The starting design was a 70-residue minibinder against a ProQ/FinO domain-containing protein from Gammaproteobacteria. Its two helices lay against a target helix rich in aromatic and basic side chains, while the loop between them reached a neighbouring patch.

Target sequence: MATQEEKHQHHREARALLEGFWPEGFSFSAPKPLKIGITDDVVADAERRGLPFTREEIKAAVSLYAESYGYVLAMSAGLERFSLTGEVAGETTESDREWARVRLTWKRYRKARKEASEAEKNAKPPVSQSGA

Starting binder sequence: QSIEDMSLDELIIYPLENYKKNKKPLEKKIKELKEEIKNNPDSDAEIDVNIKDFDEIEKDYEELKKKYGQ

Folding the sequences together gives this model.
């Protein structure tokens, strides 16, 4: 019942946390592949700065960032990984990019399926011979 | 090939063939990731391979295969 609204709230919270405190490392509008171990780096920096974020909160925010369409798109073709300071800190592998393309393909399929379902619900009542 | 140029059949057939091609290597990678997370629960090694998303893709793949696959 409230799961969709909860997802929107979690997304806003993740964005505020990551972009607010680490703007050089995270951009929800233009994501880049992340350094392996980025969560550890964020936790360590939060502790150094005395920020009140737990590892669990940071890991959840990073996971939500990495689930986004924009991140998966970036992973599908991006060759470099970036640190929380925005510097190159590793590379993606061909396997990473292949999996991202699989995920991207299915996100697009699900979107197309949902749009087709919504269009059918909003179409005129079922004189299917004229509207299908 | 650009996805914007694909027909509806290509949007259905391509996901089926793409997943079929990648299923075994992905299962192996997920098995390795689960083991790594078991040894280090704070690891973010799954950041690029979402285990929940894999499970959802498997469900959608089986449904789509039943509907359109041979």
């Amino acid at each position: 019942m409230a799961t969709q609204e909860e997802k929107h709230q979690h997304h806003r919270e993740a964005r505020a946390l990551l972009e607010g405190f680490w703007p050089e490392g995270f951009s929800f509008s233009a994501p880049k592949p992340l350094k392996i171990g980025i969560t550890d780096d964020v936790v360590a920096d939060a502790e150094r700065r005395g920020l009140p974020f737990t590892r669990e909160e940071i890991k959840a925010a990073v996971s939500l960032y990495a689930e986004s369409y924009g991140y998966v798109l970036a992973m599908s073709a991006g060759l470099e990984r970036f640190s929380l300071t925005g510097e190159v800190a590793g590379e993606t592998t061909e396997s990473d990019r292949e999996w991202a393309r699989v995920r991207l393909t299915w996100k697009r399929y699900r979107k197309a399926r949902k749009e087709a379902s919504e269009a059918e619900k909003n179409a005129k009542p079922p004189v299917s011979q004229s509207g299908a | 090939q650009s996805i914007e140029d694909m027909s509806l059949d290509e949007l259905i057939i391509y996901p089926l063939e793409n997943y079929k091609k990648n299923k075994k290597p992905l299962e192996k990678k997920i098995k390795e990731l689960k083991e790594e997370i078991k040894n280090n629960p704070d690891s973010d090694a799954e950041i690029d391979v979402n285990i929940k998303d894999f499970d959802e893709i498997e469900k959608d793949y089986e449904e789509l295969k039943k509907k359109y696959g041979q």

Binder Leu26 rested on target Trp99, and binder Pro15, Tyr19, Ile57, Tyr61 and Leu64 gathered around target Trp106. Binder Asp53 and Asp60 paired with nearby target arginines. All structures and binding effects described here were computed by a prediction model, and none was measured at the bench.

The first trial, Lys29Phe, sent computed binding sharply down. Lys29, in the binder's first helix, had formed a salt bridge with target Asp96, which a phenyl ring cannot do. The variant had no reliable placement on the target, so the lost charge pair is only a likely explanation.

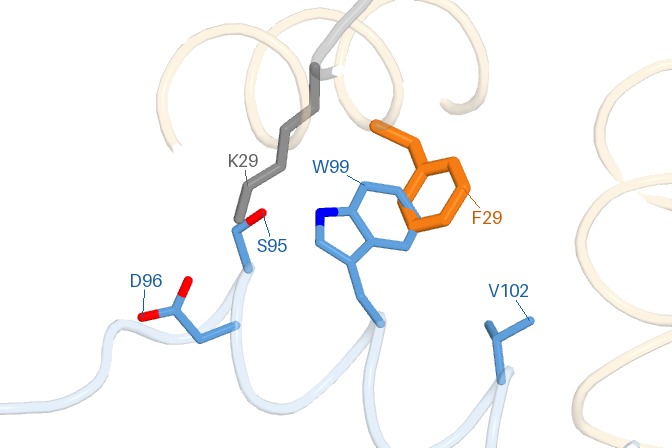
Lys29Phe overlaid on the earlier pose near target Asp96 and Trp99, with the old side chain gray, the new one orange and target residues blue. Here and below, any dashes link polar atoms that lie close in one sampled model; some don't hold up in repeat predictions, and the text doesn't count them.

Leu16Trp/Ser43Asp/Asp60Tyr came out far behind in the prediction, with no dependable pose. Binder Leu16 had only grazed target Trp106, and the backbone of binder Ser43 had hydrogen-bonded to target Lys59. Binder Asp60 had lain against Trp106 while pairing with target Arg110 and Arg113. Removing that acid looks costly, but the three effects could not be separated.

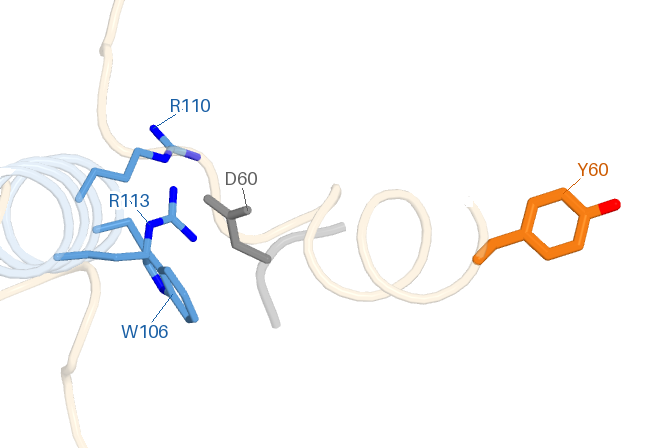
Asp60Tyr overlaid on the earlier pose, beside target Trp106, Arg110 and Arg113.

With Leu26Phe/Pro41Leu/Glu56Lys, computed binding fell steeply. Originally, binder Leu26 touched target Trp99, the backbone of loop residue Pro41 bonded to target Lys59, and binder Glu56 brushed target Arg110. A bulkier ring or a lysine near arginine could each have hurt, though the new complex was too uncertain to tell.

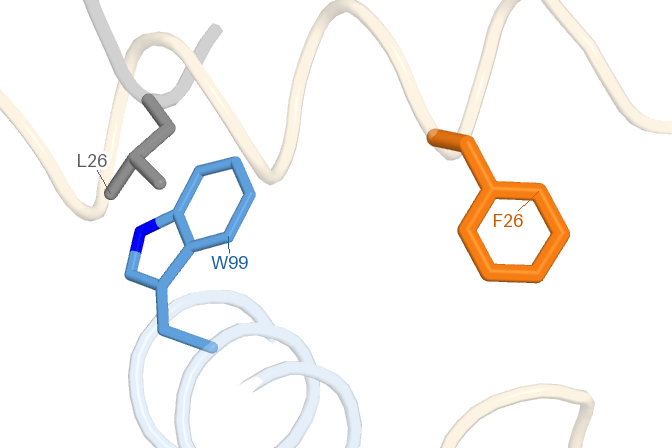
Leu26Phe placed on the earlier pose, next to target Trp99.

Leu64Met finished well behind the starting design in the prediction. This leucine in the binder's second helix had nestled against target Trp106 and Tyr109. Methionine is also hydrophobic, yet no clear binding mode emerged, which suggests that leucine's branched shape mattered.

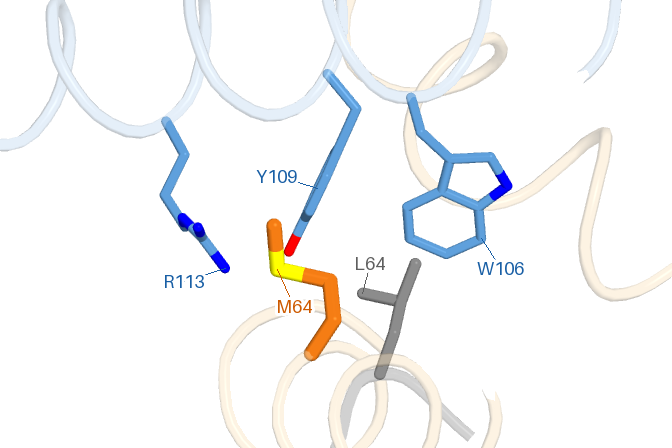
Leu64Met superimposed on the earlier pose, with target Trp106, Tyr109 and Arg113.

Lys29Leu lowered computed binding by a large margin and left the pose unresolved. Like phenylalanine, leucine cannot pair with target Asp96. Two differently shaped hydrophobes faring alike pointed to the missing charge as the shared problem.

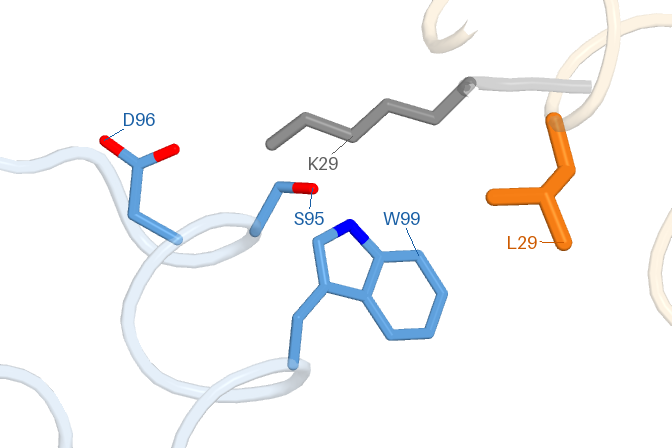
Lys29Leu laid over the earlier pose, near target Ser95, Asp96 and Trp99.

Computed binding also dropped heavily with Pro25Ile. Pro25 sat in the binder's first helix without a lasting target contact, and the variant could not be placed with confidence, so contacts do not explain the result. The proline may have shaped the helix in a useful way.

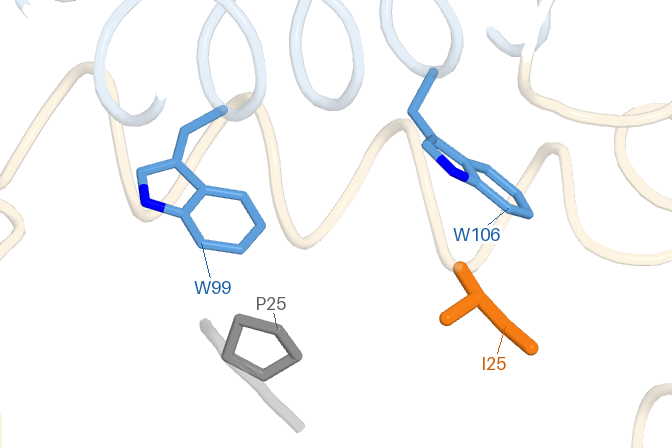
Pro25Ile overlaid on the earlier pose, with target Trp99 and Trp106.

The prediction put Leu26Lys far behind. Leucine had offered a nonpolar surface to the indole of target Trp99, and the lysine variant found no convincing pose. A flexible, charged side chain was probably a poor replacement in that packing role.

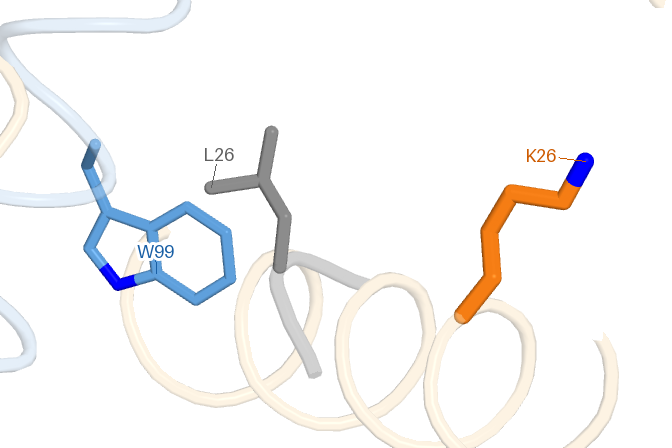
Leu26Lys set on the earlier pose, beside target Trp99.

Asp48Thr took computed binding down, though less severely. Binder Asp48 had hydrogen-bonded to target Tyr71, touched target Met75 and paired with target Arg81, while its backbone bonded to target Arg103. Threonine removed a like charge near target Asp96 but also gave up the salt bridge, apparently a bad exchange. Its own contacts remained uncertain.

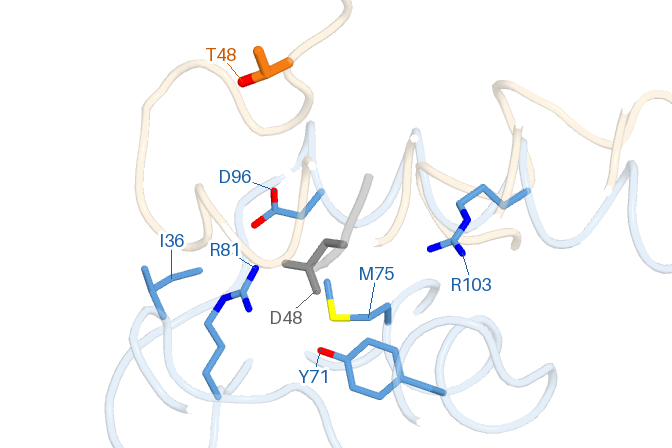
Asp48Thr overlaid on the earlier pose, among target Tyr71, Met75, Arg81, Asp96 and Arg103.

Ser43Glu came out a long way behind in the prediction, without a trustworthy pose. This binder loop residue had bonded to target Lys59 through its backbone, which glutamate could in principle also do. The old contact therefore offers no direct explanation.

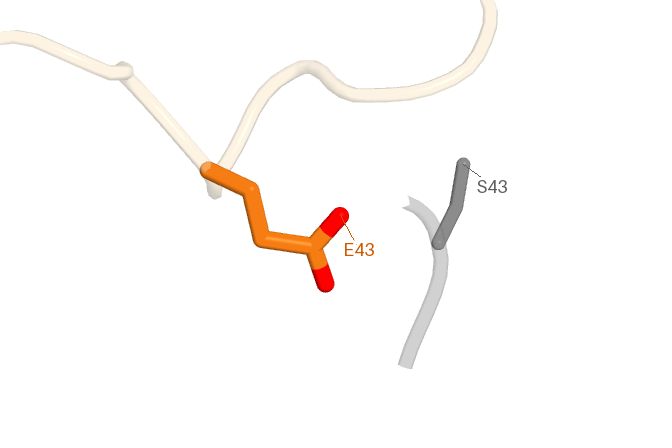
Ser43Glu laid over the earlier pose, with no target residue near enough to draw.

Ile3Tyr left computed binding essentially unchanged. Near the binder's N-terminus, a glancing contact with target Arg108 gave way to packing against target Lys111. One peripheral contact seemed as good as the other, and the starting sequence remained the best design so far.

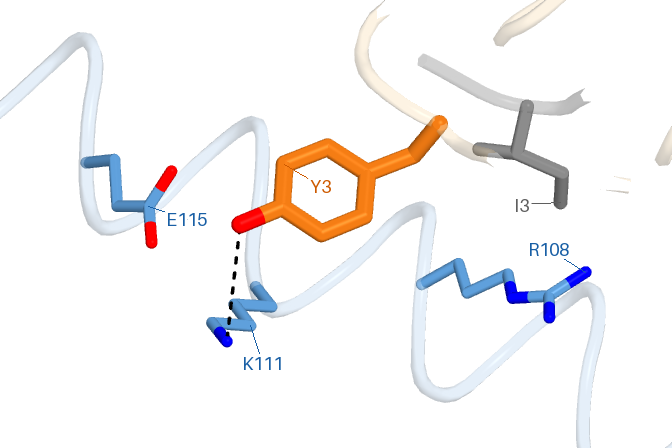
Ile3Tyr with the old binder overlaid on the new pose, near target Arg108, Lys111 and Glu115.

Pro15Ala sent computed binding sharply up. Proline had touched target Thr105 and Trp106, whereas alanine touched only Trp106. Elsewhere, binder Leu8 gained packing against target Tyr109 and Ala112, and the backbone of binder Glu4 bonded to target Arg108. Alanine restores the backbone NH that proline lacks, so a more regular first helix may have settled better along the target. This became the best design so far.

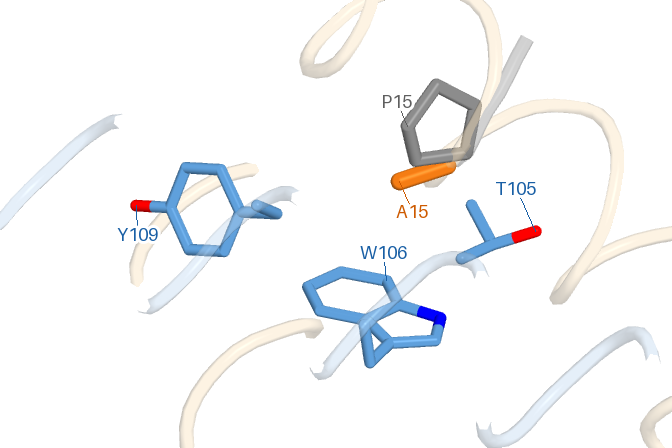
Pro15Ala beside target Thr105, Trp106 and Tyr109.

Added to that design, Asp44His came out ahead in the prediction and was kept. The loop aspartate had packed against target Gly37 and Thr39 and hydrogen-bonded to target Ile38 and Thr39, while histidine made no persistent contact. However, binder Ala45 and Glu46 now met target Val62 and Ala66, respectively, and binder Lys29 bonded to target Ser95. Binder Ile3 and the Glu4 backbone let go of target Arg108, and binder Ser43 of target Lys59. The benefit probably came from a rearrangement around the loop.

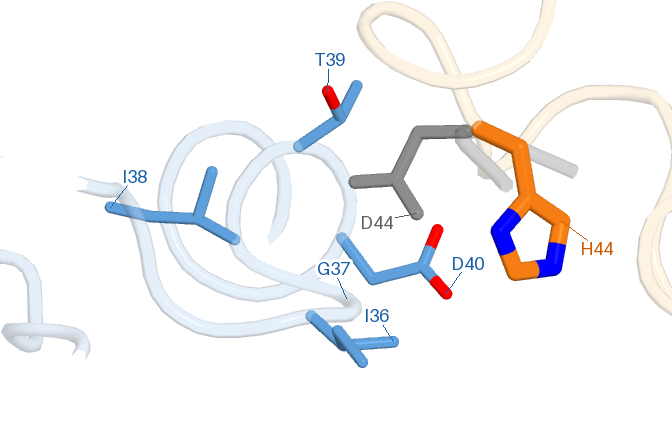
Asp44His near target Gly37, Ile38, Thr39 and Asp40.

Computed binding went down when Ser43Tyr was tried on the Pro15Ala/Asp44His design. The binder's serine had by then formed a hydrogen bond with target Asp40. Tyrosine replaced it with packing against target Ile36, Gly37 and Asp40. Together with the glutamate result, this suggested that the loop preferred a small, neutral, polar residue here.

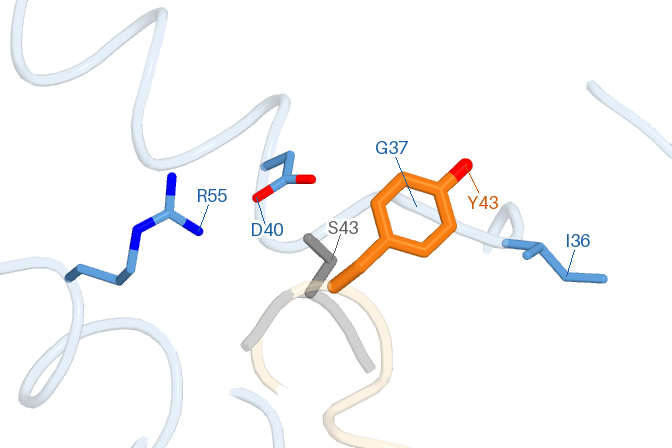
Ser43Tyr with target Ile36, Gly37, Asp40 and Arg55.

Glu4Arg/Lys29Arg/Leu64Ile landed far behind the best design so far in the prediction. Binder Glu4 had hydrogen-bonded to target Tyr69 and paired with target Arg108, but arginine managed only a backbone bond to Arg108. Binder Arg29 kept the salt bridge to target Asp96 while losing target Ser95, and binder Ile64 retained leucine's partners. Binder Tyr19 also slipped off target Trp106. The charge reversal is a plausible culprit, although it was never tested alone.

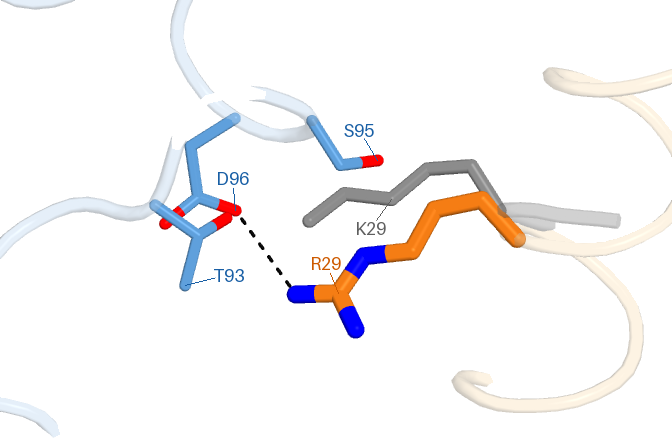
Lys29Arg near target Thr93, Ser95 and Asp96.

Ala15Met reduced computed binding. Where alanine had touched just target Trp106, methionine also reached target Thr105 and Tyr109, but binder Glu4 lost its bond to target Tyr69. The extra bulk may have kept the first helix from seating closely.

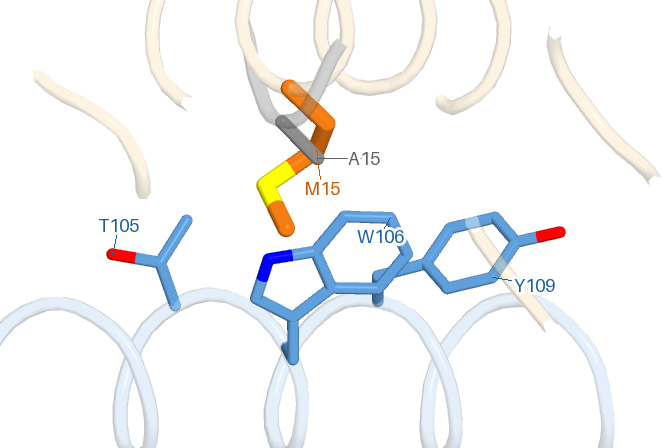
Ala15Met against target Thr105, Trp106 and Tyr109.

Ala15Arg likewise fell behind in the prediction. Arginine reached the same three target residues, and the binder's second helix gained some packing on target Trp99 and Trp106. Meanwhile, binder Tyr19 left Trp106, and hydrogen bonds from binder Lys29 and Pro41 disappeared. Both long replacements seemed to disturb the wider fit, so alanine stayed.

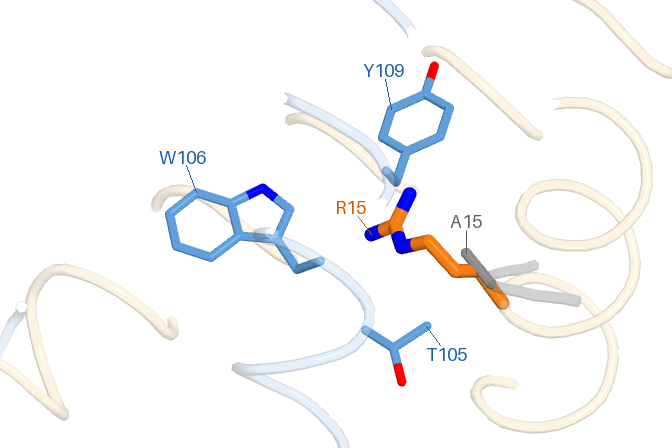
Ala15Arg alongside target Thr105, Trp106 and Tyr109.

With Tyr19Phe/Asn50Asp/Lys67Glu, computed binding went up, and all three substitutions were carried forward. Binder Phe19 still lay on target Trp106, and binder position 67 had no stable contact before or after. Binder Asn50 had hydrogen-bonded to target Trp99 and Arg103; aspartate kept the Trp99 bond, packed against that ring and formed a salt bridge with Arg103. Contacts around the loop shifted too, with binder Asp42 pairing with target Lys59 and binder Glu46 leaving target Ala66 and Tyr71. An acid facing arginine is an appealing explanation, but no variant isolated it.

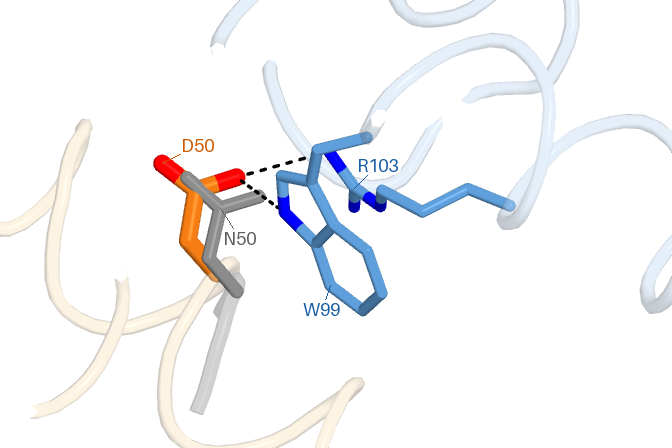
Asn50Asp with target Trp99 and Arg103.

Asp50Trp came out behind that design in the prediction. Tryptophan lay against target Asp96 and Trp99 but gave up the Trp99 hydrogen bond and the salt bridge to target Arg103. Binder Lys29 also lost its bond to target Ser95 and some packing. New contacts from binder Asn18 and Glu46 apparently did not compensate.

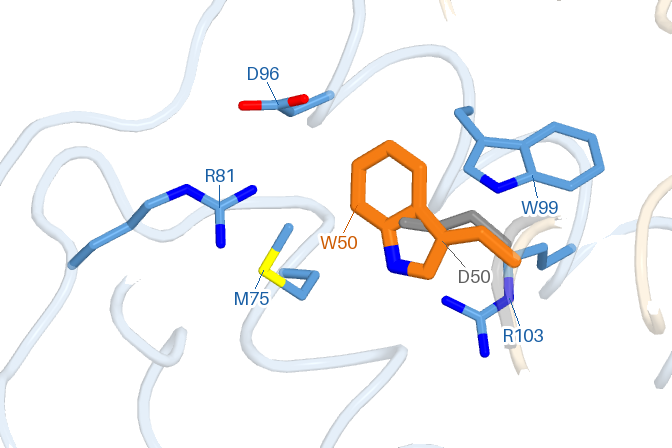
Asp50Trp among target Met75, Arg81, Asp96, Trp99 and Arg103.

The best design overall was Pro15Ala/Tyr19Phe/Asp44His/Asn50Asp/Lys67Glu. It came out far ahead of the start in the prediction, with a confidently modelled interface.

Final binder sequence: QSIEDMSLDELIIYALENFKKNKKPLEKKIKELKEEIKNNPDSHAEIDVDIKDFDEIEKDYEELKKEYGQ

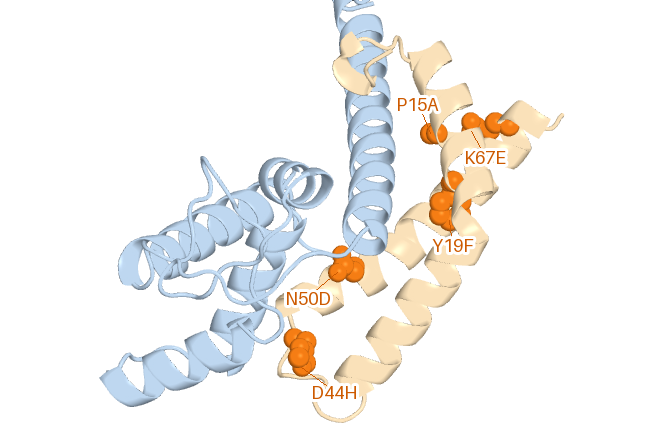
The whole final complex, with the target pale blue, the binder pale orange and side chains that differ from the start as orange spheres.

For this target, the predictions favor hydrophobic cover over the aromatic side chains of its helix. Binder Leu26, Phe54 and Ile57 covered target Trp99; binder Ala15, Phe19, Ile57, Tyr61 and Leu64 surrounded target Trp106; and binder Leu8, Ile12 and Leu64 met target Tyr109. Shape appears to count, with small, helix-friendly alanine preferred at binder position 15 and leucine at 26 and 64.

Around that core, they favor complementary charges: acids at binder positions 4, 50, 53 and 60 facing target Arg103, Arg108 and Arg110, and lysine at binder position 29 facing target Asp96. In and near the binder's loop, they favor serine at 43, with Ala45 and Glu46 lying against the target around Thr39, while position 44 need not touch the target. They disfavor proline or long side chains at 15, larger residues at 43, and trading a salt bridge for hydrophobic bulk, even when the larger residue finds something new to touch.